Mutational analysis of an antibody Fv directed against CEBPZOS

The surface of Protein CEBPZOS (from Boreoeutheria) that this antibody Fv covers is mostly helical. It lies in the C-terminal half of the sequence shown and mixes charged, polar and hydrophobic side chains. Every structure and outcome described here is computed, and none has been measured.

Target sequence: MSRSMDPLAKKIFKGVLIAELMGVFGAYFLFNKMNTSQDFRHTMSKKFPFILEVYYKSIEHSGMYGIREQDQEKWLSSKN

Starting design: VH: QVQLQESGPGLVKPSQTLSLTCSFSGFSRPSGYGLIGWIRQPSGKGLEWLAYILSSGGAHYNPSLKSRLTISKDTSKNQVSLKITSVTAADTAVYFCARISGTSFDYWGQGTLVTVSS VL: DIQMTQSTSSLSASVGDRVTITCRASQRINGDLAWYQQKPGKAVKLLIYYADNLGSGVPSRFSGSGSGTDYTLTISSLQQEDFATYFCQQTFGRSFTFGQGTKLEIK

Predicted starting complex, target first:
Amino acid sequence: MSRSMDPLAKKIFKGVLIAELMGVFGAYFLFNKMNTSQDFRHTMSKKFPFILEVYYKSIEHSGMYGIREQDQEKWLSSKN
Amino acid sequence: QVQLQESGPGLVKPSQTLSLTCSFSGFSRPSGYGLIGWIRQPSGKGLEWLAYILSSGGAHYNPSLKSRLTISKDTSKNQVSLKITSVTAADTAVYFCARISGTSFDYWGQGTLVTVSS
Amino acid sequence: DIQMTQSTSSLSASVGDRVTITCRASQRINGDLAWYQQKPGKAVKLLIYYADNLGSGVPSRFSGSGSGTDYTLTISSLQQEDFATYFCQQTFGRSFTFGQGTKLEIK
Repeated sequence: MSRSMDPLAKKIFKGVLIAELMGVFGAYFLFNKMNTSQDFRHTMSKKFPFILEVYYKSIEHSGMYGIREQDQEKWLSSKN
Repeated sequence: QVQLQESGPGLVKPSQTLSLTCSFSGFSRPSGYGLIGWIRQPSGKGLEWLAYILSSGGAHYNPSLKSRLTISKDTSKNQVSLKITSVTAADTAVYFCARISGTSFDYWGQGTLVTVSS
Repeated sequence: DIQMTQSTSSLSASVGDRVTITCRASQRINGDLAWYQQKPGKAVKLLIYYADNLGSGVPSRFSGSGSGTDYTLTISSLQQEDFATYFCQQTFGRSFTFGQGTKLEIK
């Protein structure tokens, strides 16, 4: 290997970095959507409950209690 | 971890009021945030939902029994109480309290038998 | 009220069998259905919520499926500890109603 990277190796490295950044932004948008939309959390509770549980545990670890219970009360109250 | 314990009189005479208490713990959150419901099961029979109470104190009852039921909570004691007035032999059952998560009962107490007999 | 019917009151099966328990609602309930396991002298255990989601600590041999009015609980390979009574519950309406139960017995 010379002191400059092979052009193909540079292309692959940049591709990996872009993919990692897109993954980070995707996770951020998912968390932000759950953080700002109770209706989205309701859909997640039915389709991807594990992901929603991670969200709740994360905010409860930081001391933000009550959101899980408020969600349950609204979802129960909105039946029919 | 999460624990619920029912407490009741065991034996109640007809026409009296049945009082039940649910004590709960391990809800990894400050007291007053749990949603608790009551379910009963007569011997050898199915389950019948009675009531639930919201964190806000709002009460919801089985329509067929609503006139005889009162559910309340004591936020300072992590307790929920259920009263059933004018009991008859038909109210003989095992009574459970359970935590509501989403719209289902994810943790149940072991149940307490209440017998209505003269 | 939405009525829940479990047409089979008891089933006999052997360890290792695939078992299917059915539950029918009197109207469409949009997958708002739970399954519970009850053993004598034990607390009732949540198995399935929202028709097809596994409850906490529930073995993967349990699965739920169905839509509309017809729902099933499946145990893919029956174990000794799975002999119990199974109840469905609708969570769609304002009141919760339970099926009558299906007792799973050793053949």

Binder residues carry the prefix H: for the heavy chain or L: for the light chain, and residues without a prefix belong to the target. Numbering runs sequentially along each chain, without an antibody numbering scheme.

The first trial changes L:Tyr50 to Glu in CDR-L2 and L:Phe92 to His in CDR-L3. The starting design cannot be placed reliably on the target, so neither residue has assignable contacts. The variant scores below the start and is set aside. Its placement is also uncertain, which leaves the cost of exchanging two aromatic residues for more polar ones unexplained.

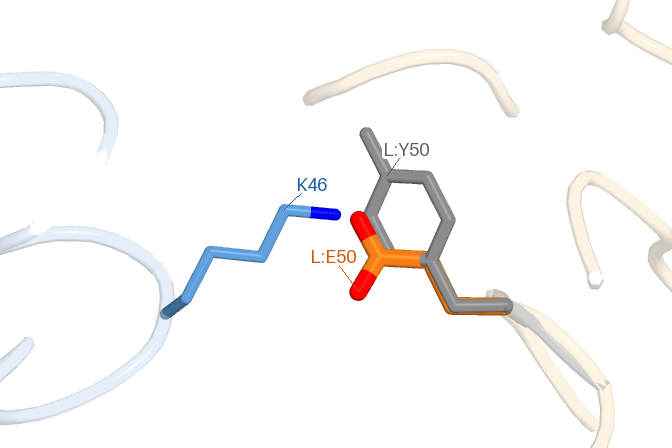
L:Tyr50 to Glu near Lys46, with the old binder laid onto the new pose, the old side chain in gray, the new one in orange and the target residue in blue. Dashes in these pictures mark polar contacts in a single prediction; the text goes by what most predictions agree on, which may be fewer bonds.

The second trial, again from the starting design with its undefined contacts, changes H:Ser55 to Gly in CDR-H2 and L:Phe92 to Tyr. Predicted affinity is higher, and this becomes the best design so far. A defined pose emerges, in which the backbone of H:Gly55 hydrogen-bonds to Glu73 and L:Tyr92 grazes Lys79. Glycine may let the loop turn its backbone toward the carboxylate, although the effects of the two mutations cannot be separated.

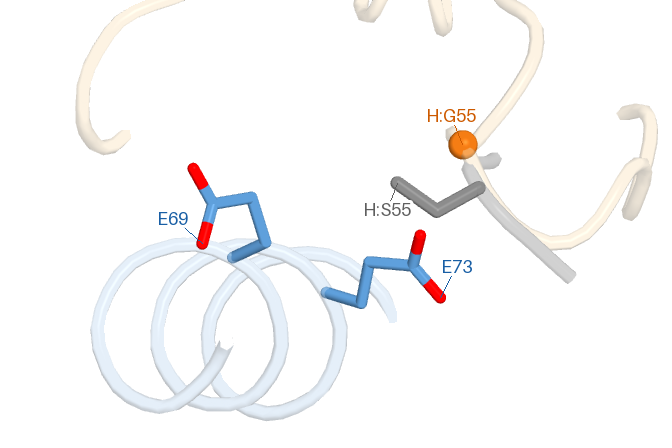
H:Ser55 to Gly, shown with Glu69 and Glu73.

The third trial changes H:Arg29 to Ser in CDR-H1 and H:Ile100 to Phe in CDR-H3. The arginine rests against Tyr65 and the isoleucine against Leu76. The variant is expected to be a weaker binder and is dropped. It has no dependable pose. Serine may be too short to reach Tyr65, or phenylalanine too bulky beside Leu76, or both.

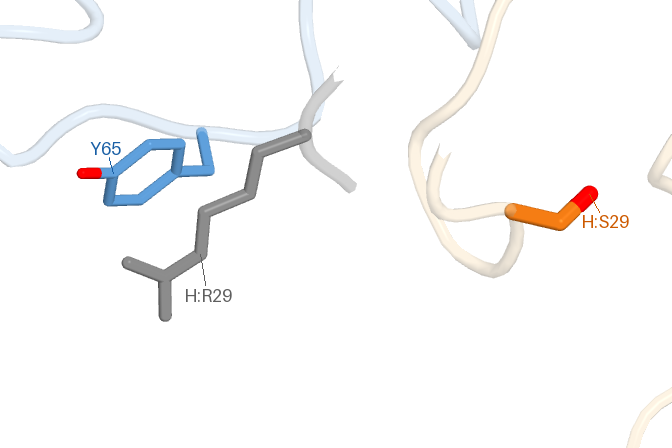
H:Arg29 to Ser beside Tyr65, with the variant laid onto the earlier design's pose.

The fourth trial changes L:Arg94 to Trp, at a CDR-L3 position in light contact with Lys79 and Asn80. It scores below the best design so far, and the arginine stays. The binder's placement becomes uncertain, suggesting that the polar end of the target accommodates a flexible, charged side chain more readily than a rigid indole.

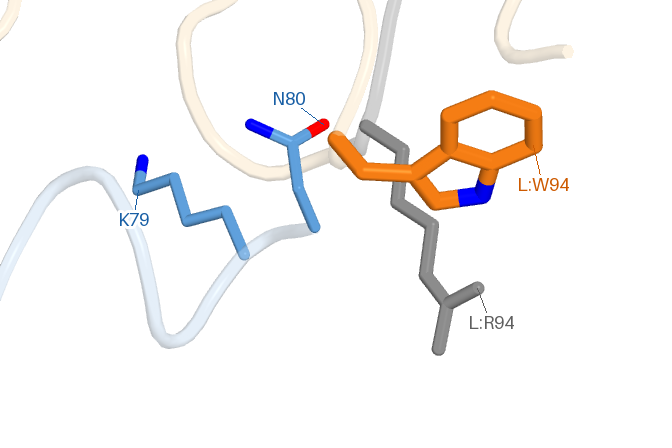
L:Arg94 to Trp, shown with Lys79 and Asn80.

The fifth trial changes the neighboring L:Gly93, which only brushes Lys79, to Ser. Predicted affinity is about the same, and the mutation is not carried forward. Serine makes the same marginal contact, while L:Asp32 gains a salt bridge with Lys79 and L:Arg94 a hydrogen bond to the backbone of Ser77. Such polar contacts may do little more than repay the cost of displacing water.

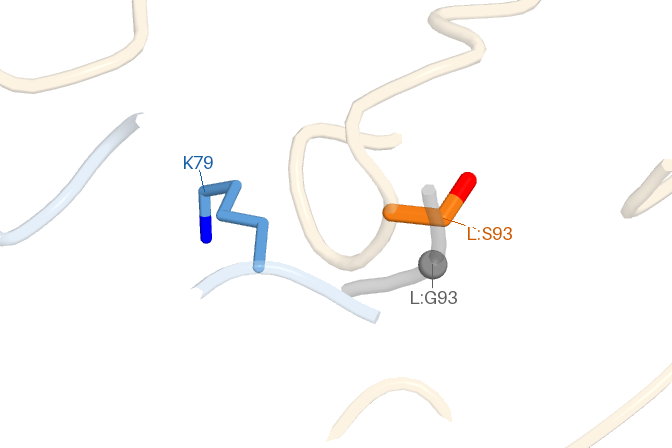
L:Gly93 to Ser beside Lys79.

The sixth trial changes H:Ser56 to Arg and L:Tyr50 to Lys. The serine hydrogen-bonds to Glu73 through both backbone and side chain, and the tyrosine lies against Ser45 and Lys46. Predicted affinity is far lower, so both original residues remain. No reliable pose survives. Arginine probably cannot reproduce the close bonding of serine, despite a charge that complements Glu73, and lysine replaces an aromatic surface with a positive charge near Lys46. Either could account for the loss.

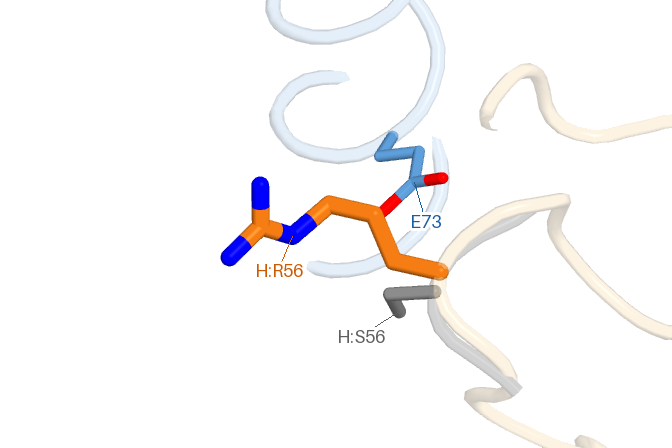
H:Ser56 to Arg near Glu73, with the variant superposed on the earlier design's pose.

The seventh trial changes L:Asn53 to Tyr in CDR-L2, where the asparagine hydrogen-bonds to the backbone of Lys46 and sits against Pro49. The modelled interface deteriorates, and the mutation is discarded. The new contacts cannot be assigned with confidence, but a ring with a distant hydroxyl is unlikely to replace a short amide so close to the target backbone.

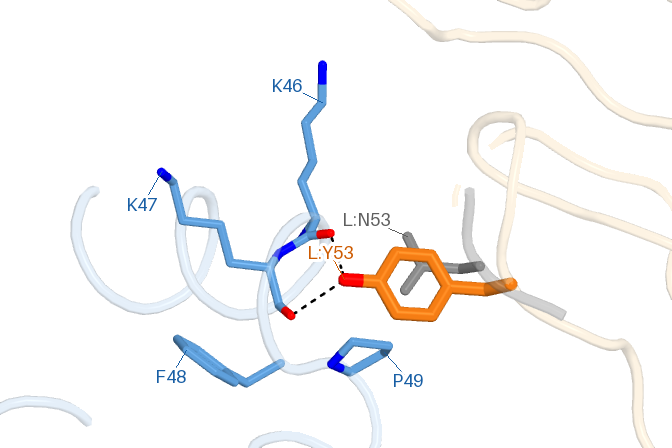
L:Asn53 to Tyr, shown with Lys46, Lys47, Phe48 and Pro49.

The eighth trial combines L:Asn53 to Tyr with H:Leu54 to Tyr, replacing a CDR-H2 leucine that contacts Glu73. The pair scores below the best design so far and is not kept. The pose is again unresolved. Because the light-chain mutation is unfavorable alone, this shows only that tyrosine at H:54 does not rescue it.

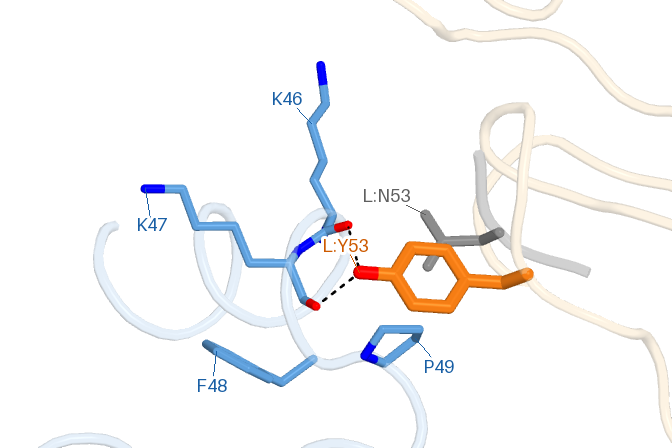
L:Asn53 to Tyr in the double mutant, beside the stretch from Lys46 to Pro49.

The ninth trial changes H:Leu35, a CDR-H1 residue lying against Gln72, to Phe. The modelled interface improves, and the mutation is carried forward. Phenylalanine keeps Gln72 and also reaches Glu73 and Leu76, while H:Tyr52 gains a hydrogen bond to the backbone of Leu76. The broader ring appears to span a turn of the target helix that leucine covers only partly.

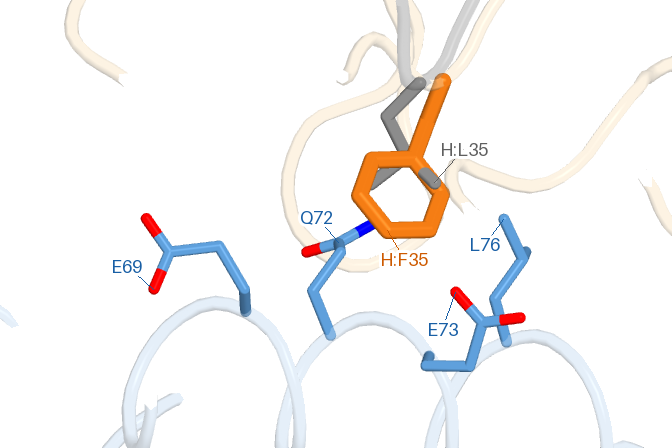
H:Leu35 to Phe, shown with Glu69, Gln72, Glu73 and Leu76.

The tenth trial changes H:Thr103 to Glu in CDR-H3, where threonine leans on Lys79. The variant is expected to be a stronger binder and becomes the best design so far. Glutamate forms a salt bridge with Lys79 and a hydrogen bond to His42. Its charge and extra reach probably help by engaging two parts of the target that are distant in sequence.

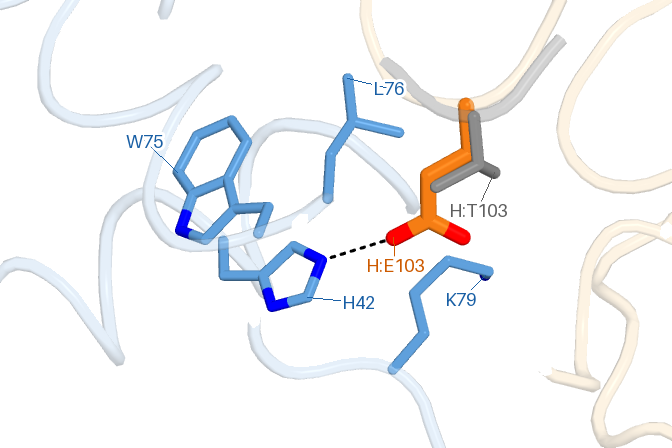
H:Thr103 to Glu among His42, Trp75, Leu76 and Lys79.

The eleventh trial changes H:His60 to Tyr and H:Gly102 to Met. The histidine just reaches Ser77, and the glycine backbone hydrogen-bonds to Gln72. The variant scores above the best design so far, and both mutations are retained. H:Tyr60 makes fuller contact with Ser77, H:Met102 preserves the backbone bond, and H:Glu103 now also presses against Lys79. Closer packing is a plausible cause, but neither mutation is tested alone.

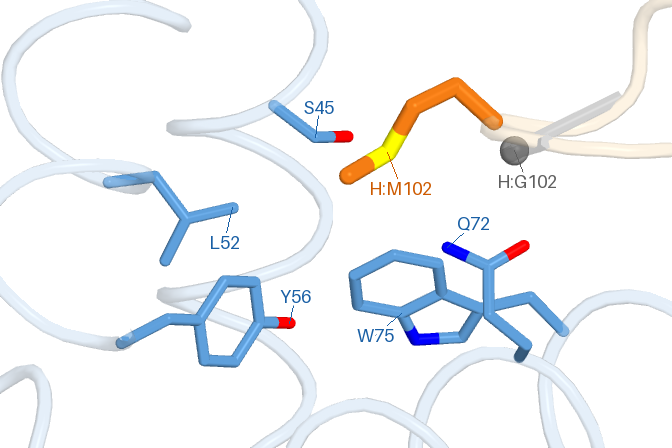
H:Gly102 to Met, shown with Ser45, Leu52, Tyr56, Gln72 and Trp75.

The twelfth trial changes L:Asp52, which skims Lys46 from CDR-L2, to Trp. The variant scores about level with the best design so far, and aspartate is kept. Tryptophan touches Lys46 just as lightly. Tolerance of such different side chains suggests a position on the rim of the interface.

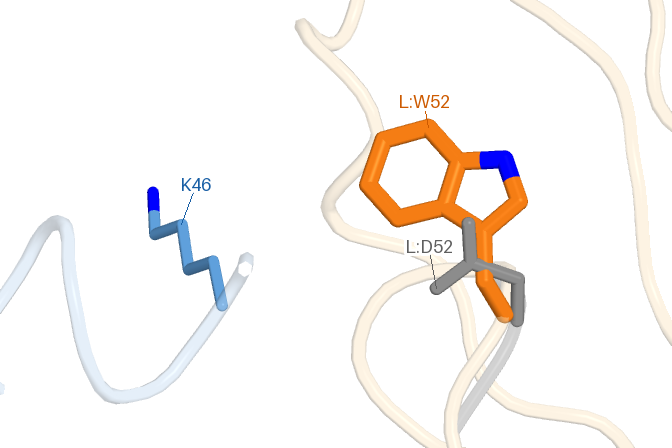
L:Asp52 to Trp beside Lys46.

The thirteenth trial changes H:Leu54 to His. At this stage the leucine lies against both Glu73 and Leu76. The variant is expected to be a much weaker binder and is rejected. Histidine retains Glu73 but loses Leu76. The hydrogen bond from H:Tyr52 to the Leu76 backbone also disappears, as do those from the backbones of H:Gly55 and H:Ser56 to Glu73. The aliphatic leucine seems to seat the whole loop in a way that a polar ring cannot, which is compatible with the earlier tyrosine variant.

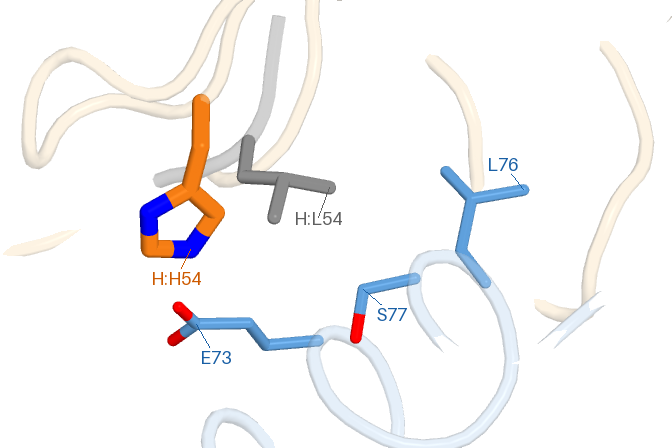
H:Leu54 to His, shown with Glu73, Leu76 and Ser77.

The fourteenth trial changes H:Met102, whose backbone bonds to Gln72, to Thr. Predicted affinity is essentially unchanged, and methionine stays. Threonine makes only slight contact with Gln72, but the backbone of H:Ile100 takes up a hydrogen bond to it. The loop apparently compensates, so methionine itself does not seem essential.

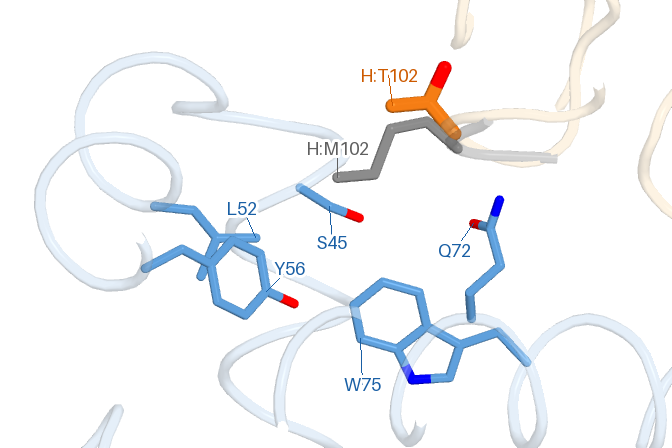
H:Met102 to Thr, shown with Ser45, Leu52, Tyr56, Gln72 and Trp75.

The fifteenth trial changes H:Glu103 to Lys and L:Tyr92 to Asn. The glutamate hydrogen-bonds to His42, lies against Trp75 and Lys79, and forms a salt bridge with the latter, which the tyrosine only grazes. The modelled interface deteriorates sharply, and neither mutation is kept. H:Lys103 contacts Trp75 and Leu76 and hydrogen-bonds to Ser78 and the Trp75 backbone. L:Asn92 meets Lys79 and bonds to the Asn80 backbone, and L:Phe96 reaches Leu76. However, the links from H:103 to His42 and Lys79 are gone, along with the bonds of H:Tyr52 to Leu76 and H:Gly55 to Glu73 and the contact of H:Tyr60 with Ser77. Charge reversal near Lys79 plausibly shifts the binder, although the light-chain mutation may contribute.

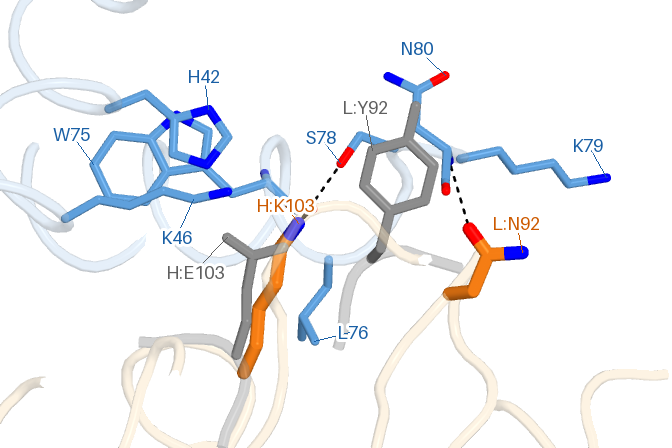
H:Glu103 to Lys and L:Tyr92 to Asn, shown with His42, Lys46, Trp75, Leu76, Ser78, Lys79 and Asn80.

The best design overall is that of the eleventh trial. It carries H:Leu35 to Phe, H:Ser55 to Gly, H:His60 to Tyr, H:Gly102 to Met, H:Thr103 to Glu and L:Phe92 to Tyr. It scores far above the start, and its interface is predicted with moderate confidence.

Final design: VH: QVQLQESGPGLVKPSQTLSLTCSFSGFSRPSGYGFIGWIRQPSGKGLEWLAYILGSGGAYYNPSLKSRLTISKDTSKNQVSLKITSVTAADTAVYFCARISMESFDYWGQGTLVTVSS VL: DIQMTQSTSSLSASVGDRVTITCRASQRINGDLAWYQQKPGKAVKLLIYYADNLGSGVPSRFSGSGSGTDYTLTISSLQQEDFATYFCQQTYGRSFTFGQGTKLEIK

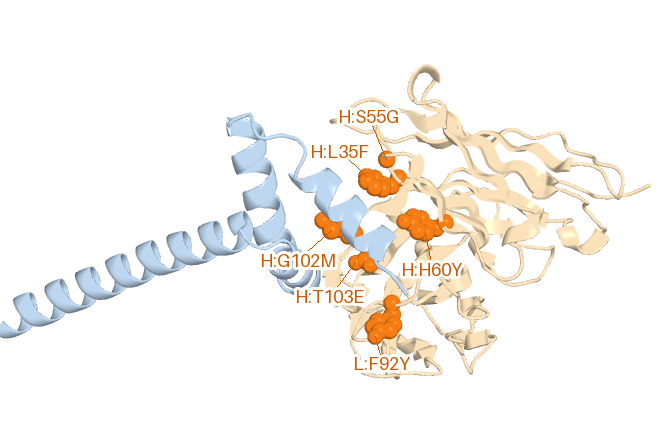
The final complex, with the target in pale blue, the binder in pale orange and the side chains that differ from the start as orange spheres.

The predictions favor a binder whose heavy chain covers the helical face at Gln72, Glu73 and Leu76 with hydrophobic side chains: an aromatic ring at H:35, leucine at H:54 and probably isoleucine at H:100. They also favor an acidic residue at H:103 that reaches His42 and Lys79. The gains at H:35 and H:103 are the best supported, since each arises from a single mutation. Paired mutations suggest small residues at H:55 and H:56 for hydrogen bonding to Glu73, and tyrosine at H:60 against Ser77.

On the light chain, the predictions favor a short amide at L:53 against the Lys46 backbone, arginine at L:94 near the target's C-terminus and, less certainly, tyrosine at L:50. Positions L:52, L:93 and H:102 each tolerate a substitution with little effect. The predictions disfavor large aromatic residues at L:53 and L:94, histidine at H:54, and variants that bring positive charge to H:103 or to H:56 and L:50. New contacts alone do not raise predicted affinity, and they appear to be poor compensation for disturbing the network around Glu73 and Leu76.